Substitutions in a minibinder against a bacterial STAS domain-containing protein

The target is a bacterial STAS domain-containing protein.

Target sequence: MPEFSVTTEIRDQPRVVIVRTVGYIDDHAGEKIKKVVQALMEKGEKNFLFSFGGSPVINSTGIACLLEVCEEIGFSLQGKVAFCCLSKAIAEVFRMMGITSVYQIYDQEESALPGFSR

Starting minibinder: SAEERREHGRLMAQAILTLFREAAPQSEGLRELLREFERAVARADLGSPAFRAEHRQYARRFVPLMRAAQ

The two are predicted to dock like this:
């Protein structure tokens, strides 16, 4: 069984960190995401695209971890956050909680990148 | 803009309230967390930097309380 994993890619023009996950997003996964994002924030990255194409589901503690780090990006560094490649299950939870009114949601990574040009 | 910051704060507070309300029946610790957050939201300037810093701390407390409720 594959473990939860997170990888990153830095894109330019515009400058964005793409955070790609594989596996179930629970509190353990949320802590890994937080550590990766915080390290990049310390290096000056401000814009983050969370690409959840490999993650079919998220639970309440994963959501709490995610919301914490997303607010840190926006508050501390005046950065931007967006999401893409959401499963139907995650998109439904995000809509129900109103998260889709806070952050932009895109179908694919490439369609999200122009949204960071400002 | 100040209007955009207030709207962001309001929507984030509602998202966190939804999360806490669904979890609150599981333990007194989670019920207390919800009550504390409800009071903070009721008194807050939702667009202020102070409130945004504050609600992150409430979200951070949620995870250990959920683990304890298992």
């Amino acid at each position: 069984m594959p473990e939860f994993s997170v990888t990153t890619e830095i894109r330019d023009q515009p400058r964005v960190v793409i955070v790609r996950t594989v596996g179930y997003i629970d509190d353990h996964a949320g802590e890994k995401i937080k550590k990766v994002v915080q390290a990049l924030m310390e290096k000056g990255e401000k814009n983050f695209l969370f690409s959840f194409g490999g993650s079919p589901v998220i639970n309440s503690t994963g959501i709490a971890c995610l919301l914490e780090v997303c607010e840190e990006i926006g508050f501390s560094l005046q950065g931007k956050v967006a999401f893409c490649c959401l499963s139907k299950a995650i998109a439904e939870v995000f809509r129900m909680m109103g998260i889709t009114s806070v952050y932009q949601i895109y179908d694919q990574e490439e369609s999200a990148l122009p949204g960071f040009s400002r | 803009s100040a209007e955009e910051r207030r709207e962001h704060g309001r929507l984030m507070a509602q998202a966190i309230l939804t999360l806490f309300r669904e979890a609150a029946p599981q333990s007194e610790g989670l019920r207390e967390l919800l009550r504390e957050f409800e009071r903070a939201v009721a008194r807050a300037d939702l667009g202020s930097p102070a409130f945004r810093a504050e609600h992150r701390q409430y979200a951070r407390r949620f995870v250990p309380l959920m683990r304890a409720a298992q």

All structures and binding outcomes here are computational estimates, and none has been measured.

1. We begin with I16P + A53D, and predicted binding is sharply reduced. In the starting design, our first baseline, binder Ile16 only grazes target Leu67, while Ala53 rests against target Phe75. The variant has no reliable docked structure. Proline could disrupt helix 1, and aspartate puts a charge beside an aromatic ring, so either may be responsible.

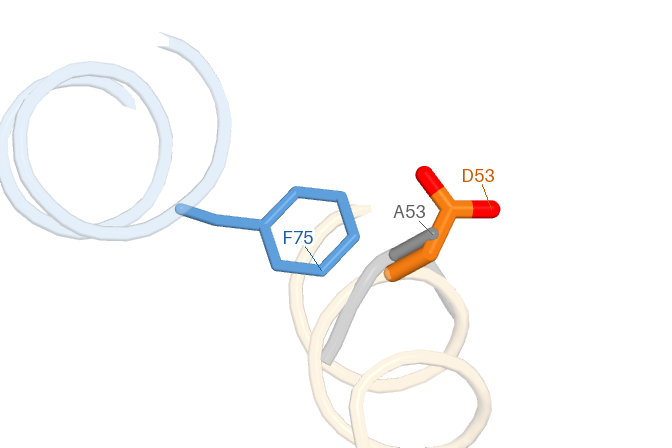
A53D beside target Phe75, with the old side chain in gray, the new one in orange and target residues in blue. Dashes in these pictures mark polar contacts in a single prediction; some don't hold up in repeat predictions, and the text doesn't count them.

2. M12Y + L19F is computed to be strongly unfavorable. Both positions lie on helix 1, where Met12 meets target Leu67, Glu71 and Val102, and Leu19 meets target Ser60, Ala64 and Met97. With aromatic rings at both, the binder cannot be placed with confidence. Perhaps one or both sites lack room for a rigid ring.

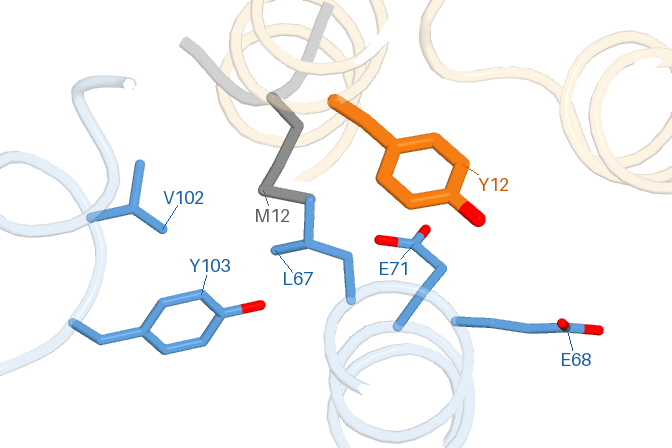
M12Y with target Leu67, Glu68, Glu71, Val102 and Tyr103.

3. With L11K + P64A, predicted binding is improved, and this becomes the baseline. Leu11 in helix 1 lies against target Ser101 and Val102. Lysine keeps the Ser101 contact and adds a hydrogen bond to its backbone, although some packing is lost, including that of binder Ala53 on target Phe75. Binder position 64 makes no lasting contact either way, but removing a proline may steady helix 3. We cannot separate the two effects.

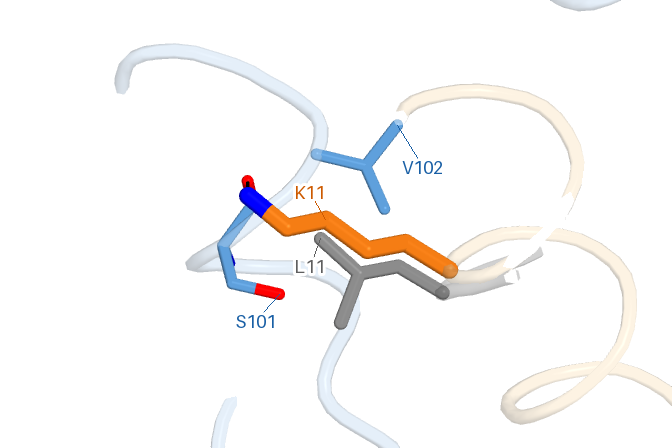
L11K beside target Ser101 and Val102.

4. Next comes L19R + H55L, which greatly reduces predicted binding. Baseline Leu19 sits among target Ser60, Ile63, Ala64 and Met97, and His55 in helix 3 hydrogen-bonds to target Glu71. No dependable complex emerges for the variant. Placing a charged arginine in a largely nonpolar patch is a plausible cause, though the histidine's hydrogen bond is removed at the same time.

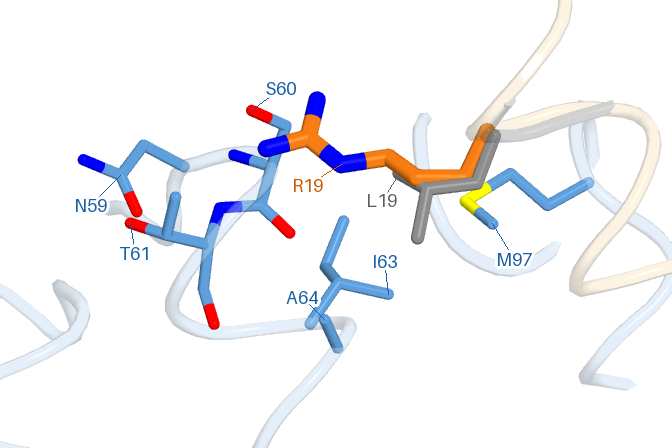
L19R, laid onto the earlier design's pose, with target Asn59, Ser60, Thr61, Ile63, Ala64 and Met97.

5. M12K + M66N is computed to be highly unfavorable. Binder Met12 packs with target Leu67, Glu71, Val102 and Tyr103, and Met66 in helix 3 covers target Thr61. Both substitutions trade a nonpolar side chain for a polar one, and the docking becomes uncertain. The cost of shielding polar groups from water may outweigh any attraction between lysine and target Glu71.

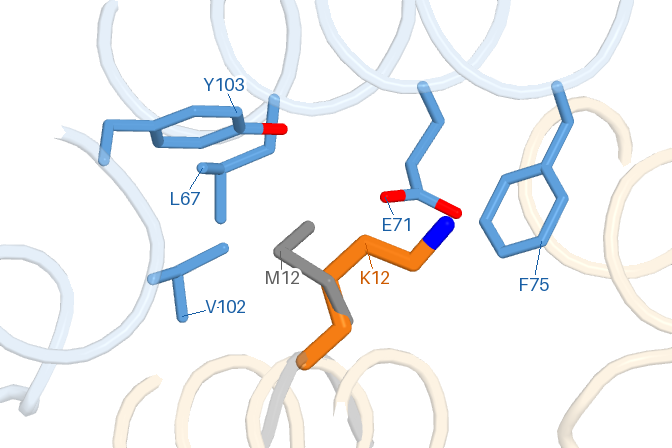
M12K, laid onto the earlier design's pose, with target Leu67, Glu71, Phe75, Val102 and Tyr103.

6. For H8N + R52F, predicted binding is much reduced. His8 in helix 1 hydrogen-bonds to target Glu71 and touches Tyr103, whereas the shorter asparagine just brushes target Val102. In helix 3, Phe52 extends the arginine's contact with target Phe75 to Glu71 and Glu72, but it brings no positive charge to these acids. Binder Met12, Thr18 and Ala59 also lose contacts while Ala15 gains one, suggesting a shift in the fit.

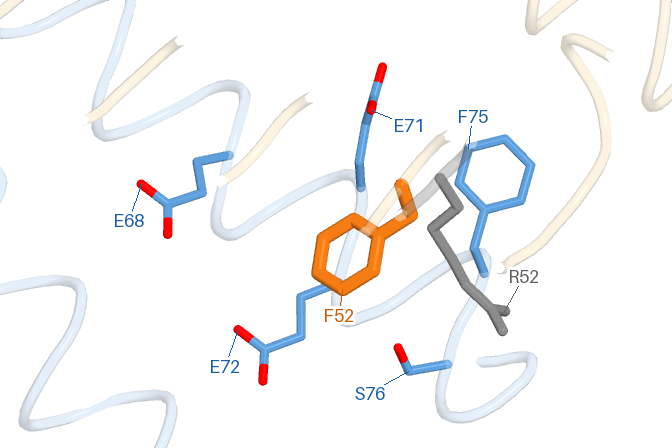
R52F with target Glu68, Glu71, Glu72, Phe75 and Ser76.

7. H8W + R67K also reduces predicted binding by a wide margin. Tryptophan lies against target Glu71, Phe75 and Val102, but gives up the histidine's hydrogen bond and its contact with target Tyr103. Lys67 in helix 3 preserves the arginine's salt bridge to target Asp27, while binder Phe62 slips off target Thr61. The bulky tryptophan is the likelier cause, although the contacts do not explain so large a drop.

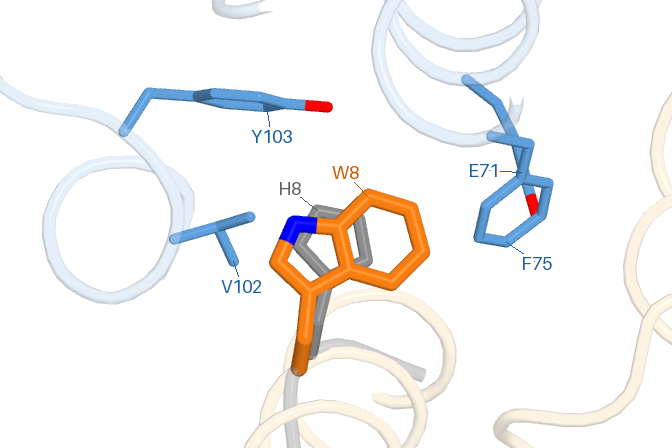
H8W with target Glu71, Phe75, Val102 and Tyr103.

8. The pair H8Q + F62H is computed to be very unfavorable. Gln8 loses the histidine's links to target Glu71 and Tyr103 and scarcely reaches Val102. In helix 3, Phe62 covers target Ser60, Thr61 and Ala64. Histidine there hydrogen-bonds to Ser60 and stays on Ala64, but leaves Thr61. A polar ring may be a poor substitute for broad nonpolar cover, though either substitution could account for the loss.

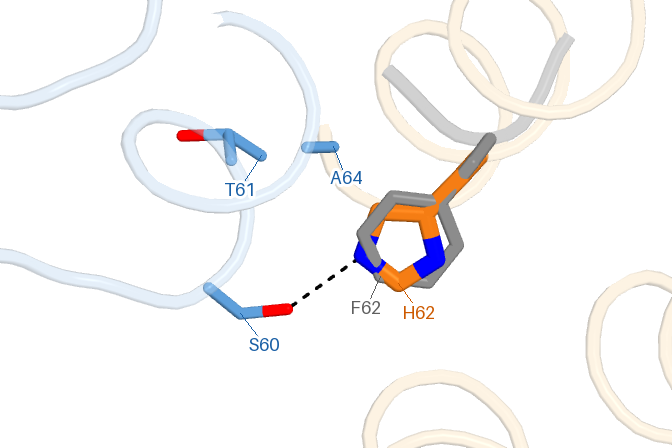
F62H with target Ser60, Thr61 and Ala64.

9. Predicted binding is heavily reduced by A59V + F62Q. In the baseline, binder Ala59 touches target Glu68, a turn along helix 3 from Phe62. The variant yields no trustworthy binding arrangement. Glutamine removes the ring that covers target Ser60, Thr61 and Ala64, and valine, branched close to the backbone, is poorly suited to a helix. Both could contribute.

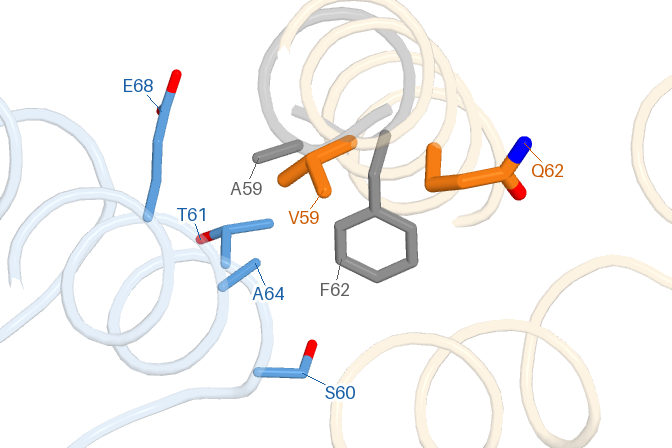
F62Q and A59V with target Ser60, Thr61, Ala64 and Glu68.

10. E54Q + A59L is computed to be favorable, and we carry both forward. Where alanine reaches only target Glu68, Leu59 also reaches Ala64 and Leu67, and neighboring binder Arg60 gains packing against Glu68. Leucine suits a helix and branches farther out than valine, so it plausibly fills spare space. Binder position 54 has no persistent contact, but removing its negative charge could also help near this acidic surface.

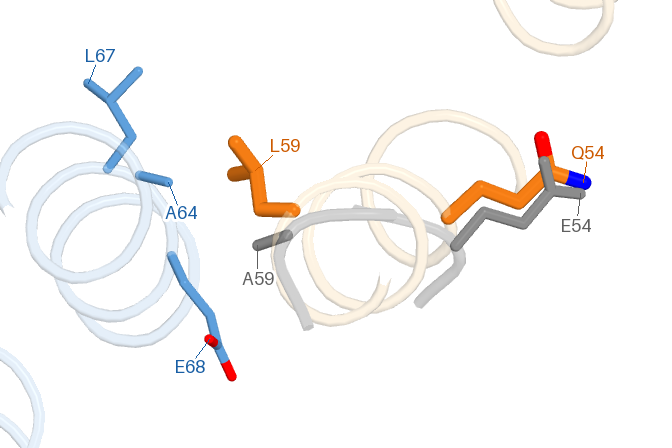
A59L and E54Q with target Ala64, Leu67 and Glu68.

11. With L46F + H55L, predicted binding is improved, giving us a new baseline. Binder position 46, in a loop, has no stable target contact before or after. Leu55 only skims target Glu71, and the hydrogen bonds from both His55 and His8 to that glutamate disappear. Meanwhile, binder Arg52 and Arg56 settle against it, and binder Arg60 is no longer close to the like charge of target Lys34. This rearrangement may explain the gain. Since H55L is tolerated here, L19R looks the likelier problem in variant 4.

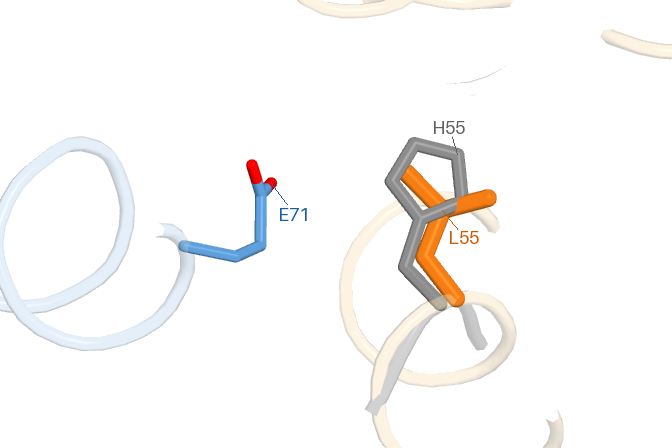
H55L beside target Glu71.

12. L19M + R56Y leaves predicted binding far below the baseline. Met19 retains the leucine's contacts with target Ala64 and Met97 but loses Ser60. Tyr56 in helix 3 lies along target Glu68, Glu71 and Glu72, as arginine does, and adds a hydrogen bond to the Glu72 backbone. Binder His8 regains its bond to target Glu71, yet both it and Met12 leave target Val102. Looser nonpolar packing and the loss of a positive charge may outweigh the added hydrogen bonds.

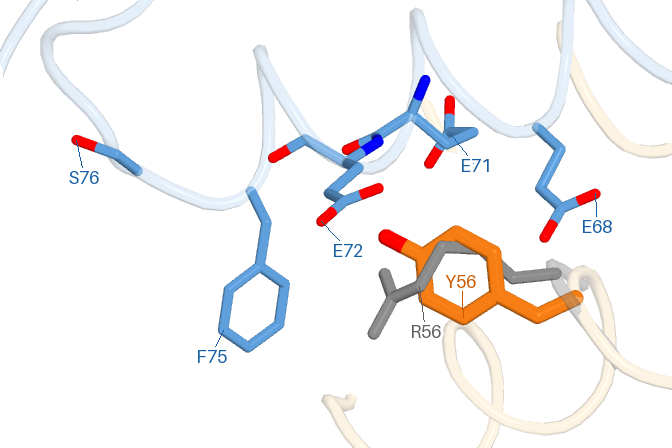
R56Y with target Glu68, Glu71, Glu72, Phe75 and Ser76.

13. After K11L + M12L, predicted binding is essentially unchanged, so the baseline stays. Leu11 still touches target Ser101, without the lysine's hydrogen bond. Leu12 keeps the methionine's contact with target Leu67 and trades Val102 and Tyr103 for Glu71. Leucine thus seems acceptable at position 12. The hydrogen bond from Lys11 also looks dispensable, which cautions us against crediting it alone in variant 3.

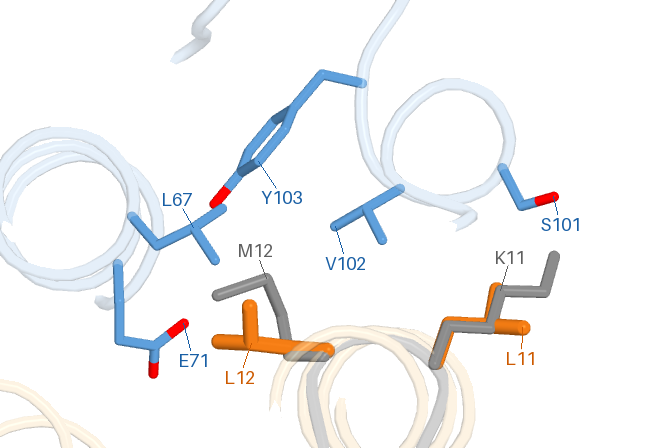
M12L and K11L with target Leu67, Glu71, Ser101, Val102 and Tyr103.

14. H8R + S48A is computed to be roughly neutral and is not kept. His8 now packs with target Val102 and Tyr103, and arginine replaces this with a hydrogen bond to the Val102 backbone. Binder Met12 and Arg52 give up some packing, which may offset that bond. At binder loop position 48, serine and alanine alike make only glancing contact with target Phe75.

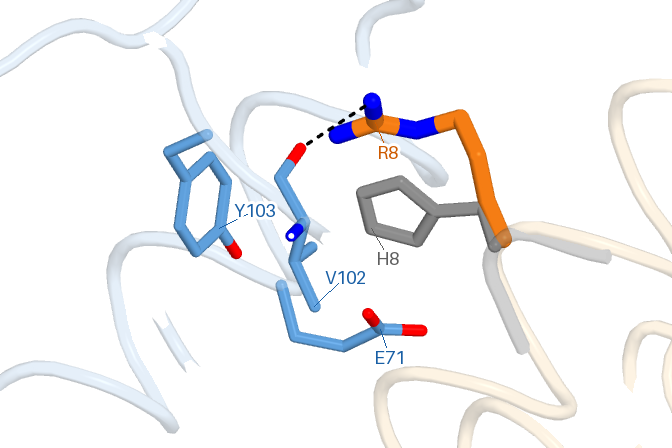
H8R with target Glu71, Val102 and Tyr103.

15. Predicted binding is about the same with R5V + K11R, and we keep the baseline. Val5 in helix 1 rests on target Phe75, which the arginine hardly reaches. Arg11 reproduces the lysine's packing and backbone hydrogen bond at target Ser101. Binder Arg56 gains a hydrogen bond to target Ser76, while Arg52 loses packing on target Glu71. These small exchanges appear to balance.

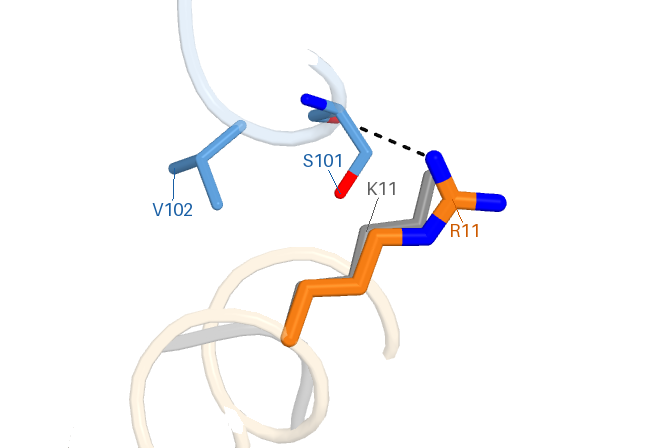
K11R beside target Ser101 and Val102.

16. R52K + L55M leaves predicted binding practically unchanged and is not adopted. Lys52 keeps the arginine's salt bridge to target Glu71 but loses its packing there and on target Phe75. Met55, like leucine, is barely within reach of Glu71. New contacts from binder His8 and Met12 to that glutamate, and from Leu19 to target Ile63, may compensate. Taken with variant 6, this suggests that charge matters more than packing at position 52.

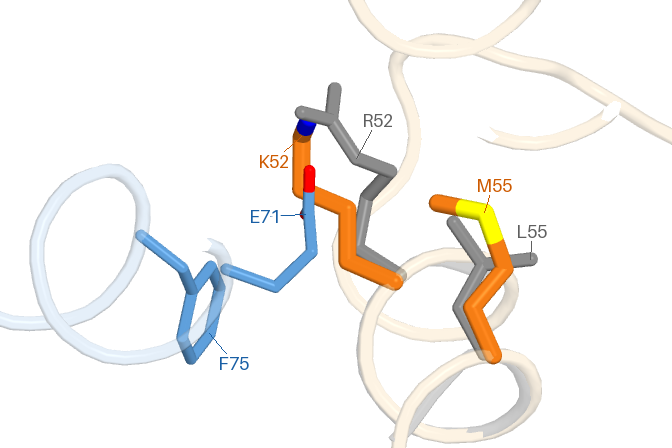
R52K and L55M with target Glu71 and Phe75.

The best design overall is variant 11, which carries L11K + L46F + E54Q + H55L + A59L + P64A. Its interface is modelled with confidence, and its predicted binding is greatly improved over the start.

Final minibinder: SAEERREHGRKMAQAILTLFREAAPQSEGLRELLREFERAVARADFGSPAFRAQLRQYLRRFVALMRAAQ

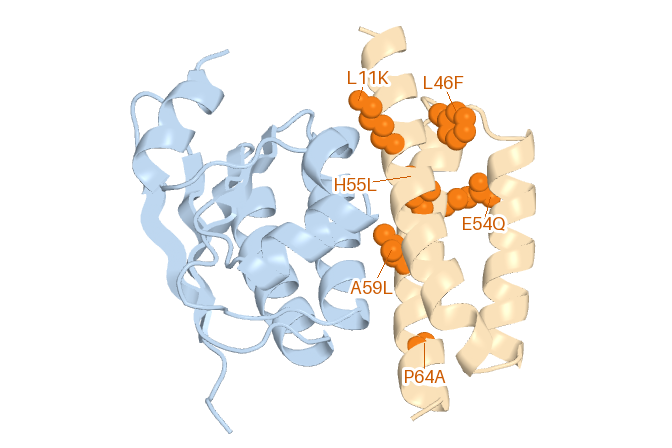
The whole final complex, with the target in pale blue, the binder in pale orange and side chains that differ from the start as orange spheres.

So what does this target want? Because the substitutions come in pairs, our conclusions about single positions are inferences. The predictions favor a nonpolar center built from binder helices 1 and 3. That means methionine or leucine at position 12 against target Leu67, Leu19 against target Ser60, Ala64 and Met97, and Leu59 against target Ala64, Leu67 and Glu68. Binder Phe62 and Met66 complete the cover over target Ser60, Thr61 and Ala64.

Around that center, the predictions favor positive side chains facing the target's acids: arginine or lysine at position 52 for Glu71, Arg56 along Glu68, Glu71 and Glu72, Arg60 for Glu68, and Arg67 for Asp27. The edge near target Ser101 and Val102 appears more forgiving, accepting histidine or arginine at binder position 8 and lysine, arginine or leucine at 11.

The predictions argue against proline within these helices, aromatic or charged residues at binder positions 12 and 19, polar residues at 62 and 66, and aromatic replacements for Arg52 and Arg56. Even methionine at 19 appears only in an unfavorable pair, as do asparagine, glutamine and tryptophan at 8. Above all, they give little reason to trade nonpolar packing or a well-placed charge for an extra hydrogen bond.